# Fitting an antibody to an IraD/Gp25-like domain

How do you grip a surface where acidic side chains sit among prolines and methionines? Carboxylates need water or polar partners, while their greasy neighbours favour burial. This is the problem posed by a helix and adjoining strands of an IraD/Gp25-like domain-containing protein from Enterocloster.

Target sequence: MDGQDYVLTIKGSPHAEKIRRSLTTLFDTRESSQPGDRDFGLSWQCLDEPPEVAESMMAMEIIRKVERYEPEAEVEDITYEYTDGKMVPHILITGKEGQNE

Starting antibody Fv: VH: EVQLQESGPSLVKPSQTLSLTCSVTGDSITSNSWSWIRKFPGNKLEYMGYIHFSGGTGYHPSLKSRISITRDTSKNQYYLQLNSVTTEDTATYYCARSPFDYWGQGTSVTVSS VL: DIVLTQSPATLSVTPGDSVSLSCRASQSVEIVIHWYQQKSHESPRLLIKYAKLKASGIPSRFSGSGSGTDFTLSINSVETEDFGMYFCQQSYEFPLTFGGGTKLEIK

Predicted structure:
């Protein structure tokens, strides 16, 4: 995967660089590709579903995996850009200490 | 900045075809998917269908035999055509961008003799 | 089709009250519930997506919770501009469906 598969924005954390490295590894890794943890990574199982269902499947996976693998971060928003015939999630992440403001 | 505006007739006779236009500004209709949703008297919302950014469409099964959604990318508009209307098609019709973060103002359509 | 049942049908409150609106799905939709506000003579406005994520520009007094079949929209300290209709909607499977709505009105 390259950086065109998703856009990651992190705000509201003094640990933004640590969070970015962690989430970049998580999102760039295919699920089941890590022998020691087969849930790590994303499956990218956005099938040929209707648009809102495909978006929902991707959002469910992103939210669940961030919660599991990066406890210092929370998904604040996910929006979608459709470029060159593919769906590109824009993922907004906040640090825990900034999320309530 | 994204704005959607519905236009079309407010009165249609039974058995005729309802034709509506959604004009979009602030976004390209090829950079998202676009839907038609209607609200019946009594506040019941029904999802009608979509046109995908690739041009593909999907329709609610109950409407599949009567509905068509098309677009004109040069005008940045997309369209609803609903054939063989009855009084049960009386509703306010909305166009909306996926995932329904922007809606048009809605246009009231009455189907009556 | 997935049926969304909203309760109560009408909720009468005084500004400053805190309220909760319920949406129940006929089958699990995991977290894929979205909430909309619609005031009289206006179009729907997206409030909450994926059960708990606030849409852009939505005041902090709105929050969402729930998963599976039971979902809640909470409004902390209702303001006068909050009166109107509230709808939940699922995008877990096609066709997409909406709840019947809850009317929030001034007591």

H: and L: mark the binder's heavy and light chains, each numbered sequentially; unprefixed residues belong to the target. All structures and binding effects here are computed, and would take experiments to confirm. Each mutant is compared with the working design, the best so far.

## 1. H:S33->R and H:F100->L

H:S33 rests against P51, and H:F100 against E52. Does this mutant hold on as well as before?

No, it is predicted to hold less well. The arginine gains salt bridges to E52 and E55 and hydrogen bonds to Y82 and the P51 backbone, but the leucine finds no steady contact, and neighbours lose packing on P50 and E52. Burying these charges may cost more than pairing them repays.

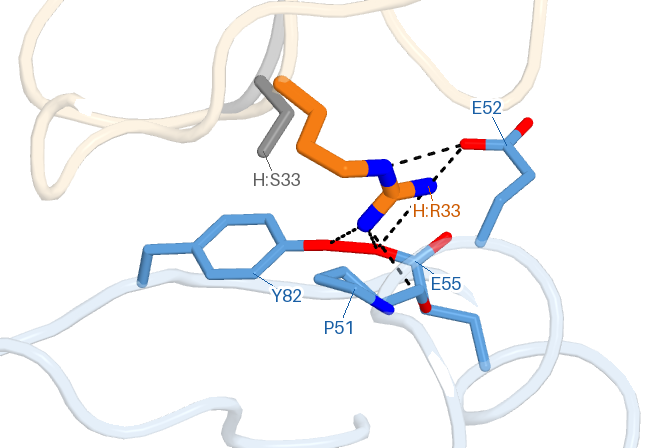
H:S33->R beside P51, E52, E55 and Y82, with the old side chain gray, the new one orange and target residues blue. Each close-up shows one of several predicted models, with close polar atoms joined by dashes; only those that persist from model to model count as bonds in the text.

## 2. H:F53->I

H:F53, in CDR-H2, lies against Y82 and G85. How would you rate isoleucine here?

Neutral, the prediction says. Isoleucine keeps Y82 and loses G85, suggesting that an aromatic ring is dispensable.

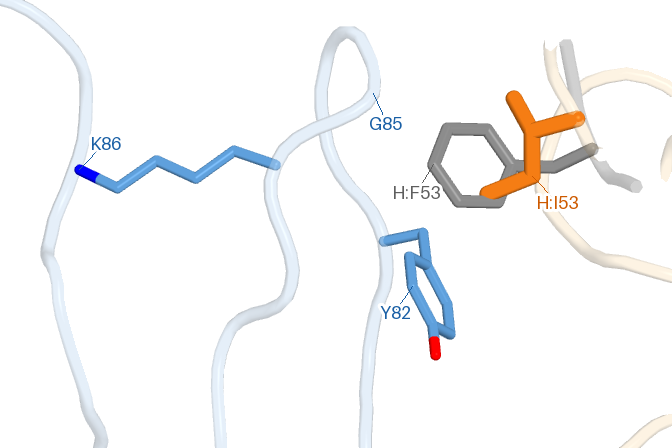
H:F53->I near Y82, G85 and K86.

## 3. H:Y50->H

H:Y50 covers P50 and P51. Is histidine good or bad for binding?

Bad, by the computed outcome. Histidine touches E52 instead, and a new salt bridge from L:K52 to E67 does not compensate. The prolines probably prefer tyrosine's broader, less polar face.

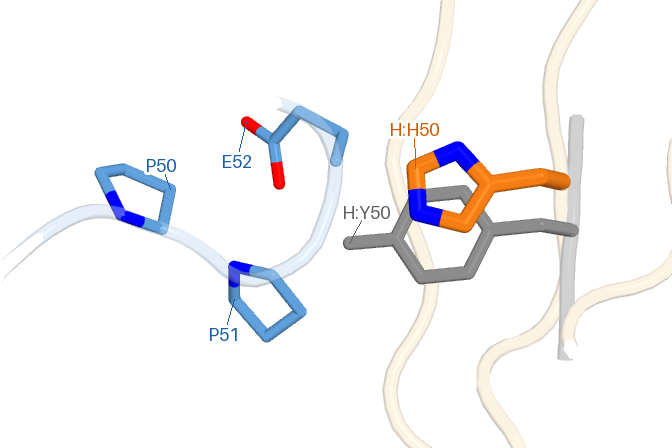
H:Y50->H beside P50, P51 and E52.

## 4. L:Y50->G and L:S91->A

L:Y50 lies on S56 and A59 in the helix. L:S91 touches E52 and hydrogen-bonds to S56 through both backbone and side chain. Would this mutant lose grip?

Yes, its predicted grip loosens greatly, and no reliable binding pose emerges. Losing a large ring and a hydroxyl together may leave the helix unsupported.

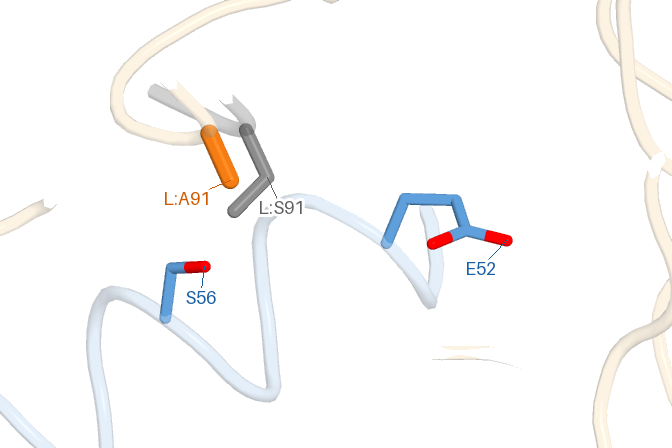
L:S91->A near E52 and S56.

## 5. H:S31->D

H:S31, in CDR-H1, only grazes Y82. Would you expect aspartate to destabilise the complex?

No, predicted stability stays about the same. Aspartate also just brushes Y82, and its charge presumably stays in water.

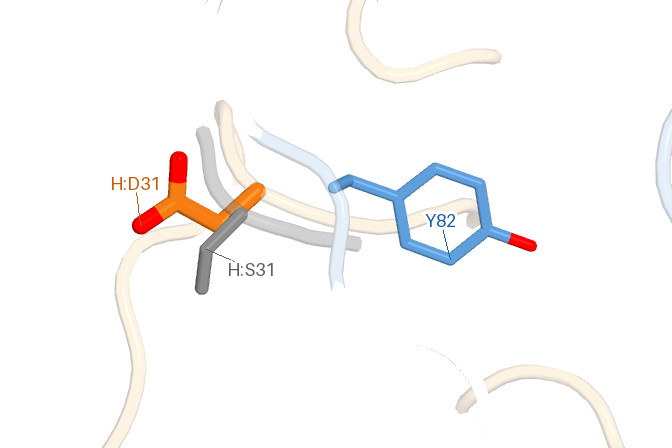
H:S31->D near Y82.

## 6. H:S35->R and H:F53->Q

H:S35 sits just within reach of E52, while H:F53 meets Y82 and G85. Is the target held as well as before?

Yes, about as well in the model. Glutamine keeps both contacts, and arginine hardly engages E52. That glutamate gains a hydrogen bond from H:Y47 but loses packing from H:S98, perhaps an even trade.

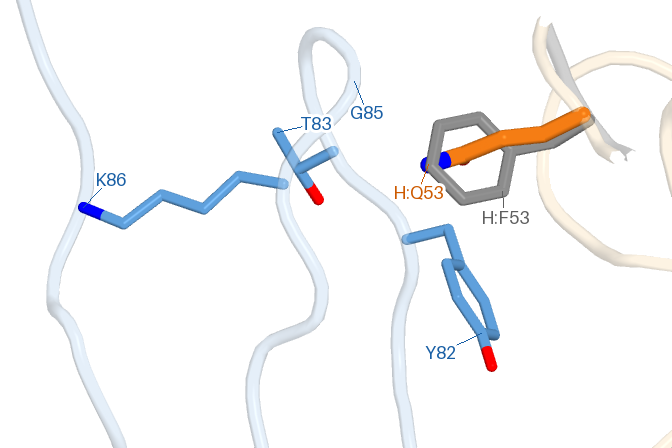
H:F53->Q beside Y82, T83, G85 and K86.

## 7. H:S98->V

H:S98, in CDR-H3, touches E52 and hydrogen-bonds to it. How does valine rate?

Beneficial, by prediction, and this becomes the working design. Valine gives up the hydrogen bond but presses on both P51 and E52. Covering the proline ring seems worth more than the hydroxyl.

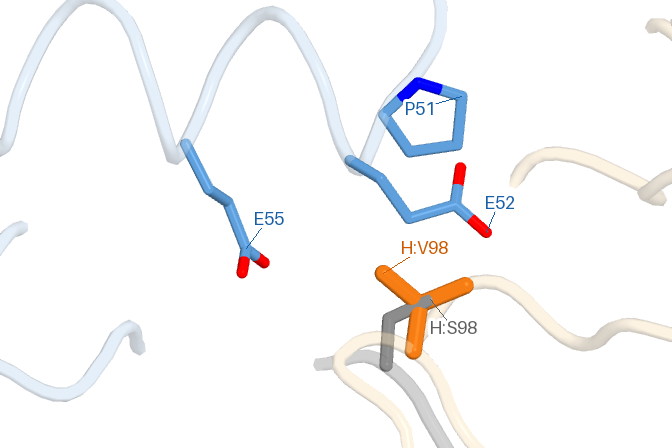
H:S98->V beside P51, E52 and E55.

## 8. L:Y92->E and L:L96->F

In CDR-L3, L:Y92 leans on M60 and L:L96 on E52. Good or bad for binding?

Very bad, the model predicts, and it cannot place the binder with confidence. Glutamate is a poor partner for methionine, and phenylalanine may crowd E52; either could be responsible.

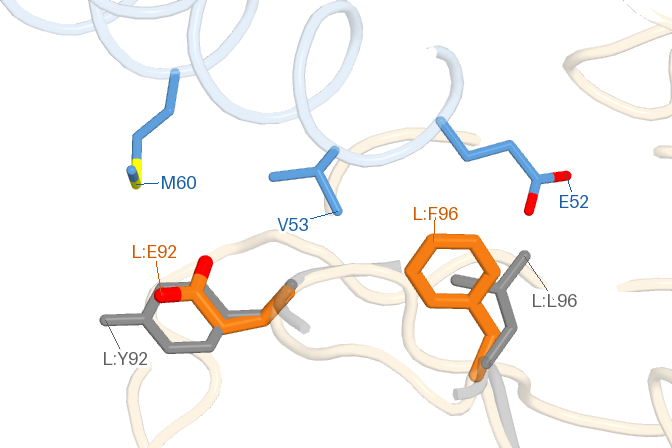
L:L96->F and L:Y92->E near E52, V53 and M60.

## 9. H:Y50->W and L:F94->M

Both original rings touch P50, and H:Y50 also covers P51. Would the grip slip?

Yes, it is predicted to loosen. Tryptophan keeps both prolines, and methionine reaches P50 and V53. A hydrogen bond that H:S35 makes to E52 in the working design disappears, which may contribute, but the contacts give no clear explanation.

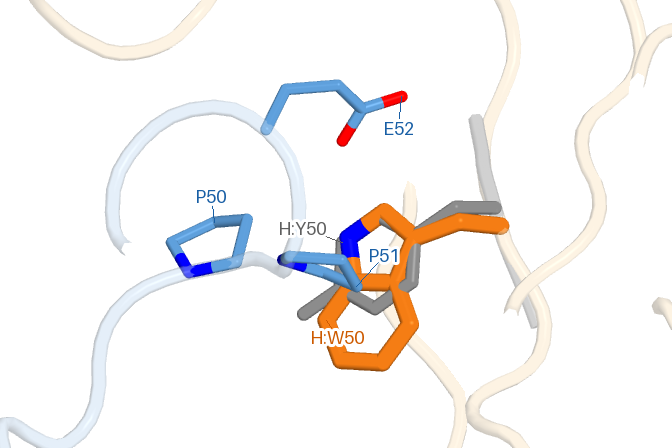
H:Y50->W beside P50, P51 and E52.

## 10. L:V32->I

L:V32, in CDR-L1, sits against S56 and M60. Would an extra carbon destabilise the complex?

No, computed stability barely moves. Isoleucine adds M57 while L:Y92 loses M60, so packing appears merely redistributed.

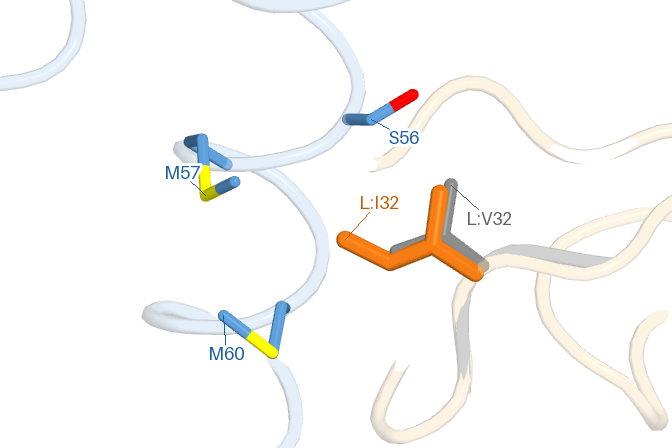
L:V32->I beside S56, M57 and M60.

## 11. H:S33->N and L:S91->G

H:S33 contacts P51; L:S91 contacts E52 and bonds twice to S56. Does the mutant hold on as before?

Yes, about equally well by prediction. Asparagine keeps P51 and hydrogen-bonds to Y82, while glycine retains only the backbone bond to S56. E52 swaps its bond from H:S35 for bonds from L:H34 and L:Q89, perhaps offsetting packing lost by H:H52 and H:F100.

Since L:S91 can lose its side chain here, L:Y50->G becomes the likelier culprit in mutant 4, though it is never tested alone.

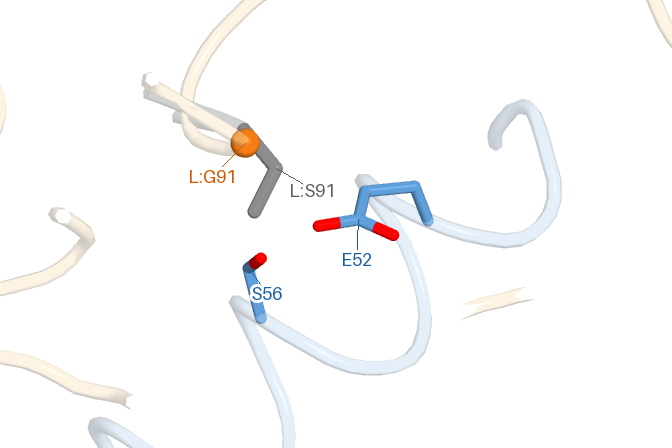
L:S91->G near E52 and S56.

## 12. H:F53->L and H:P99->G

H:F53 lies on Y82 and G85, while H:P99 barely reaches E55. How would you rate the pair?

Beneficial in the model, and both join H:V98 in the working design. Leucine keeps both contacts, and the glycine backbone hydrogen-bonds to E52. Unlike proline, glycine has an amide hydrogen to offer a carboxylate. That is a plausible reason, but the two mutations are not separated.

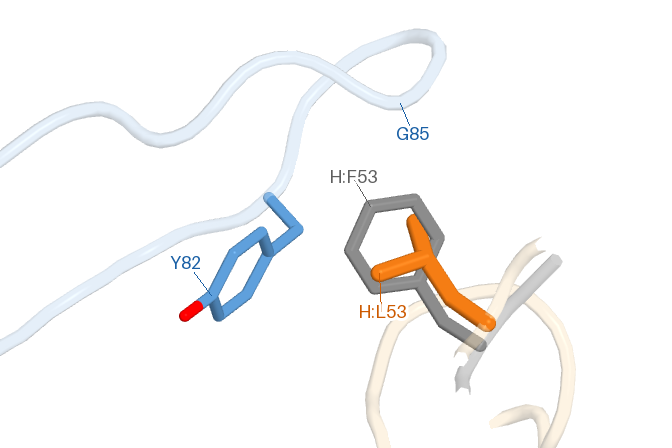
H:F53->L beside Y82 and G85.

## 13. L:V32->I

L:V32 still touches S56 and M60. On this new background, is isoleucine good or bad?

Neither, as predicted binding goes. It again adds M57, but L:Y92 shifts from M60 to M57 and L:S91 loses its backbone bond to S56. Gains and losses seem to cancel.

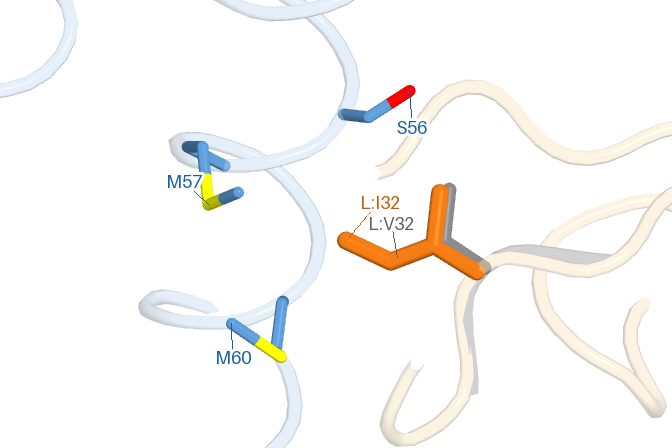
L:V32->I among S56, M57 and M60.

## 14. H:F100->L and L:E93->S

H:F100 flanks E52, and L:E93 skims V53. Would this mutant lose its grip?

No, the modelled grip stays much the same. Leucine maintains the E52 contact and serine remains marginal, so neither the ring nor the charge looks essential.

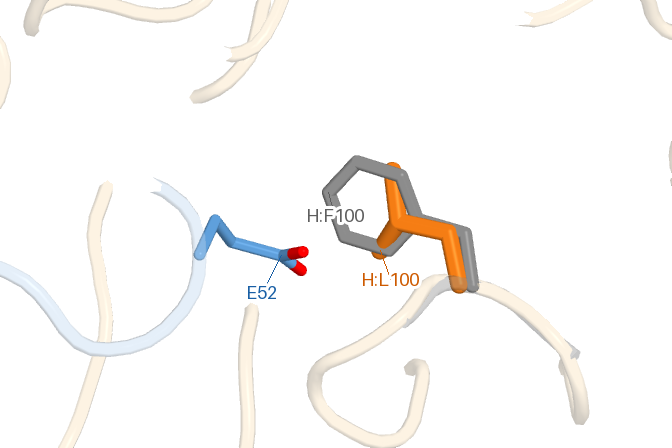
H:F100->L beside E52.

## 15. H:G99->L and L:K52->I

H:G99 bonds to E52 through its backbone; L:K52 scarcely meets E74. Would you expect these mutations to destabilise the complex?

Yes, the complex is predicted to be less stable. Leucine reaches E55 and Y80 but loses the backbone bond, and isoleucine makes no lasting contact. The loop may need glycine's flexibility, although removing a lysine near an acidic surface could also hurt.

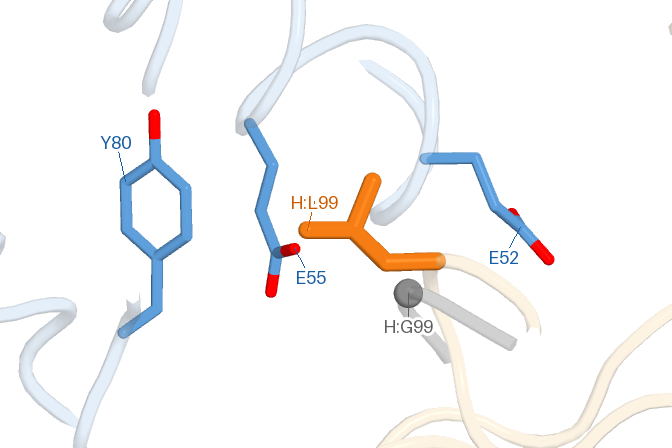
H:G99->L near E52, E55 and Y80.

## 16. H:F100->L

H:F100 borders E52. With this mutation alone, does the binder hold on as well?

Yes, the computed hold is about equal, and leucine still touches E52. This points towards the arginine as the trouble in mutant 1, although the background differs.

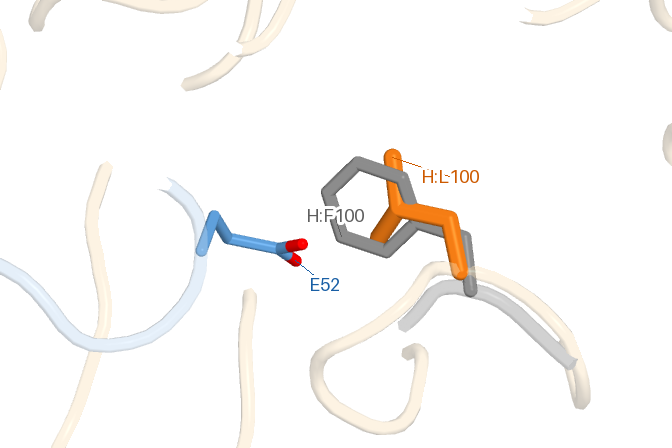
H:F100->L next to E52.

## 17. H:Y50->L and L:L96->V

H:Y50 spans P50 and P51, and L:L96 abuts E52. How do smaller side chains rate?

Harmful, according to the prediction. Leucine reaches only P51; valine keeps E52, but H:F100 loses it. Shrinking both probably leaves the interface underfilled.

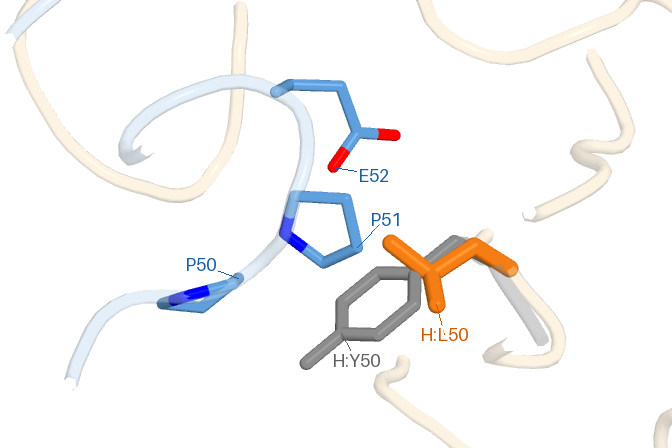
H:Y50->L beside P50, P51 and E52.

## What this target wants

The best design is mutant 12, carrying H:F53->L, H:S98->V and H:P99->G. It has a confidently modelled interface and is predicted to bind better than the starting antibody.

Final sequence: VH: EVQLQESGPSLVKPSQTLSLTCSVTGDSITSNSWSWIRKFPGNKLEYMGYIHLSGGTGYHPSLKSRISITRDTSKNQYYLQLNSVTTEDTATYYCARVGFDYWGQGTSVTVSS VL: DIVLTQSPATLSVTPGDSVSLSCRASQSVEIVIHWYQQKSHESPRLLIKYAKLKASGIPSRFSGSGSGTDFTLSINSVETEDFGMYFCQQSYEFPLTFGGGTKLEIK

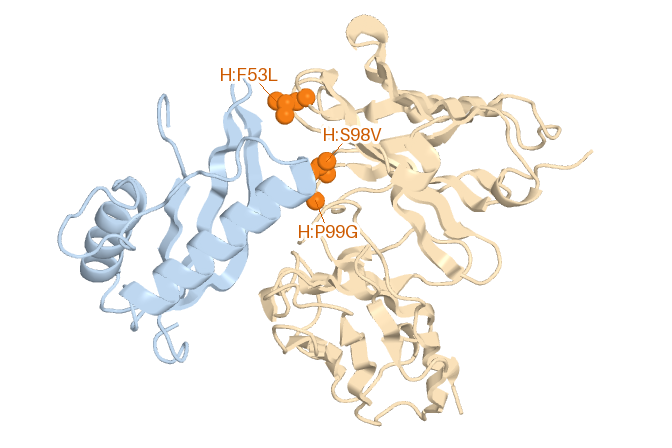
The final complex, with the target pale blue, the binder pale orange and side chains that differ from the start as orange spheres.

The predictions favour nonpolar cover for P50 and P51, from H:Y50, H:V98 and L:F94. Every mutant replacing H:Y50 fares worse. Around E52, they favour snug packing and an uncharged hydrogen-bond donor, here the H:G99 backbone.

Further along the helix, they favour keeping L:Y50 over S56 and A59, and L:Y92 against M60, though the evidence for these and for L:F94 and L:L96 comes from paired mutations. L:K49 pairs with D77 and bonds to the I78 backbone, but goes untested. H:53 accepts varied side chains, H:100 takes phenylalanine or leucine, and L:32 takes valine or isoleucine.

The predictions argue against stripping rings from the prolines or the helix, and against adding arginine simply because an acid is nearby. Extra contacts can come at the cost of the packing around them.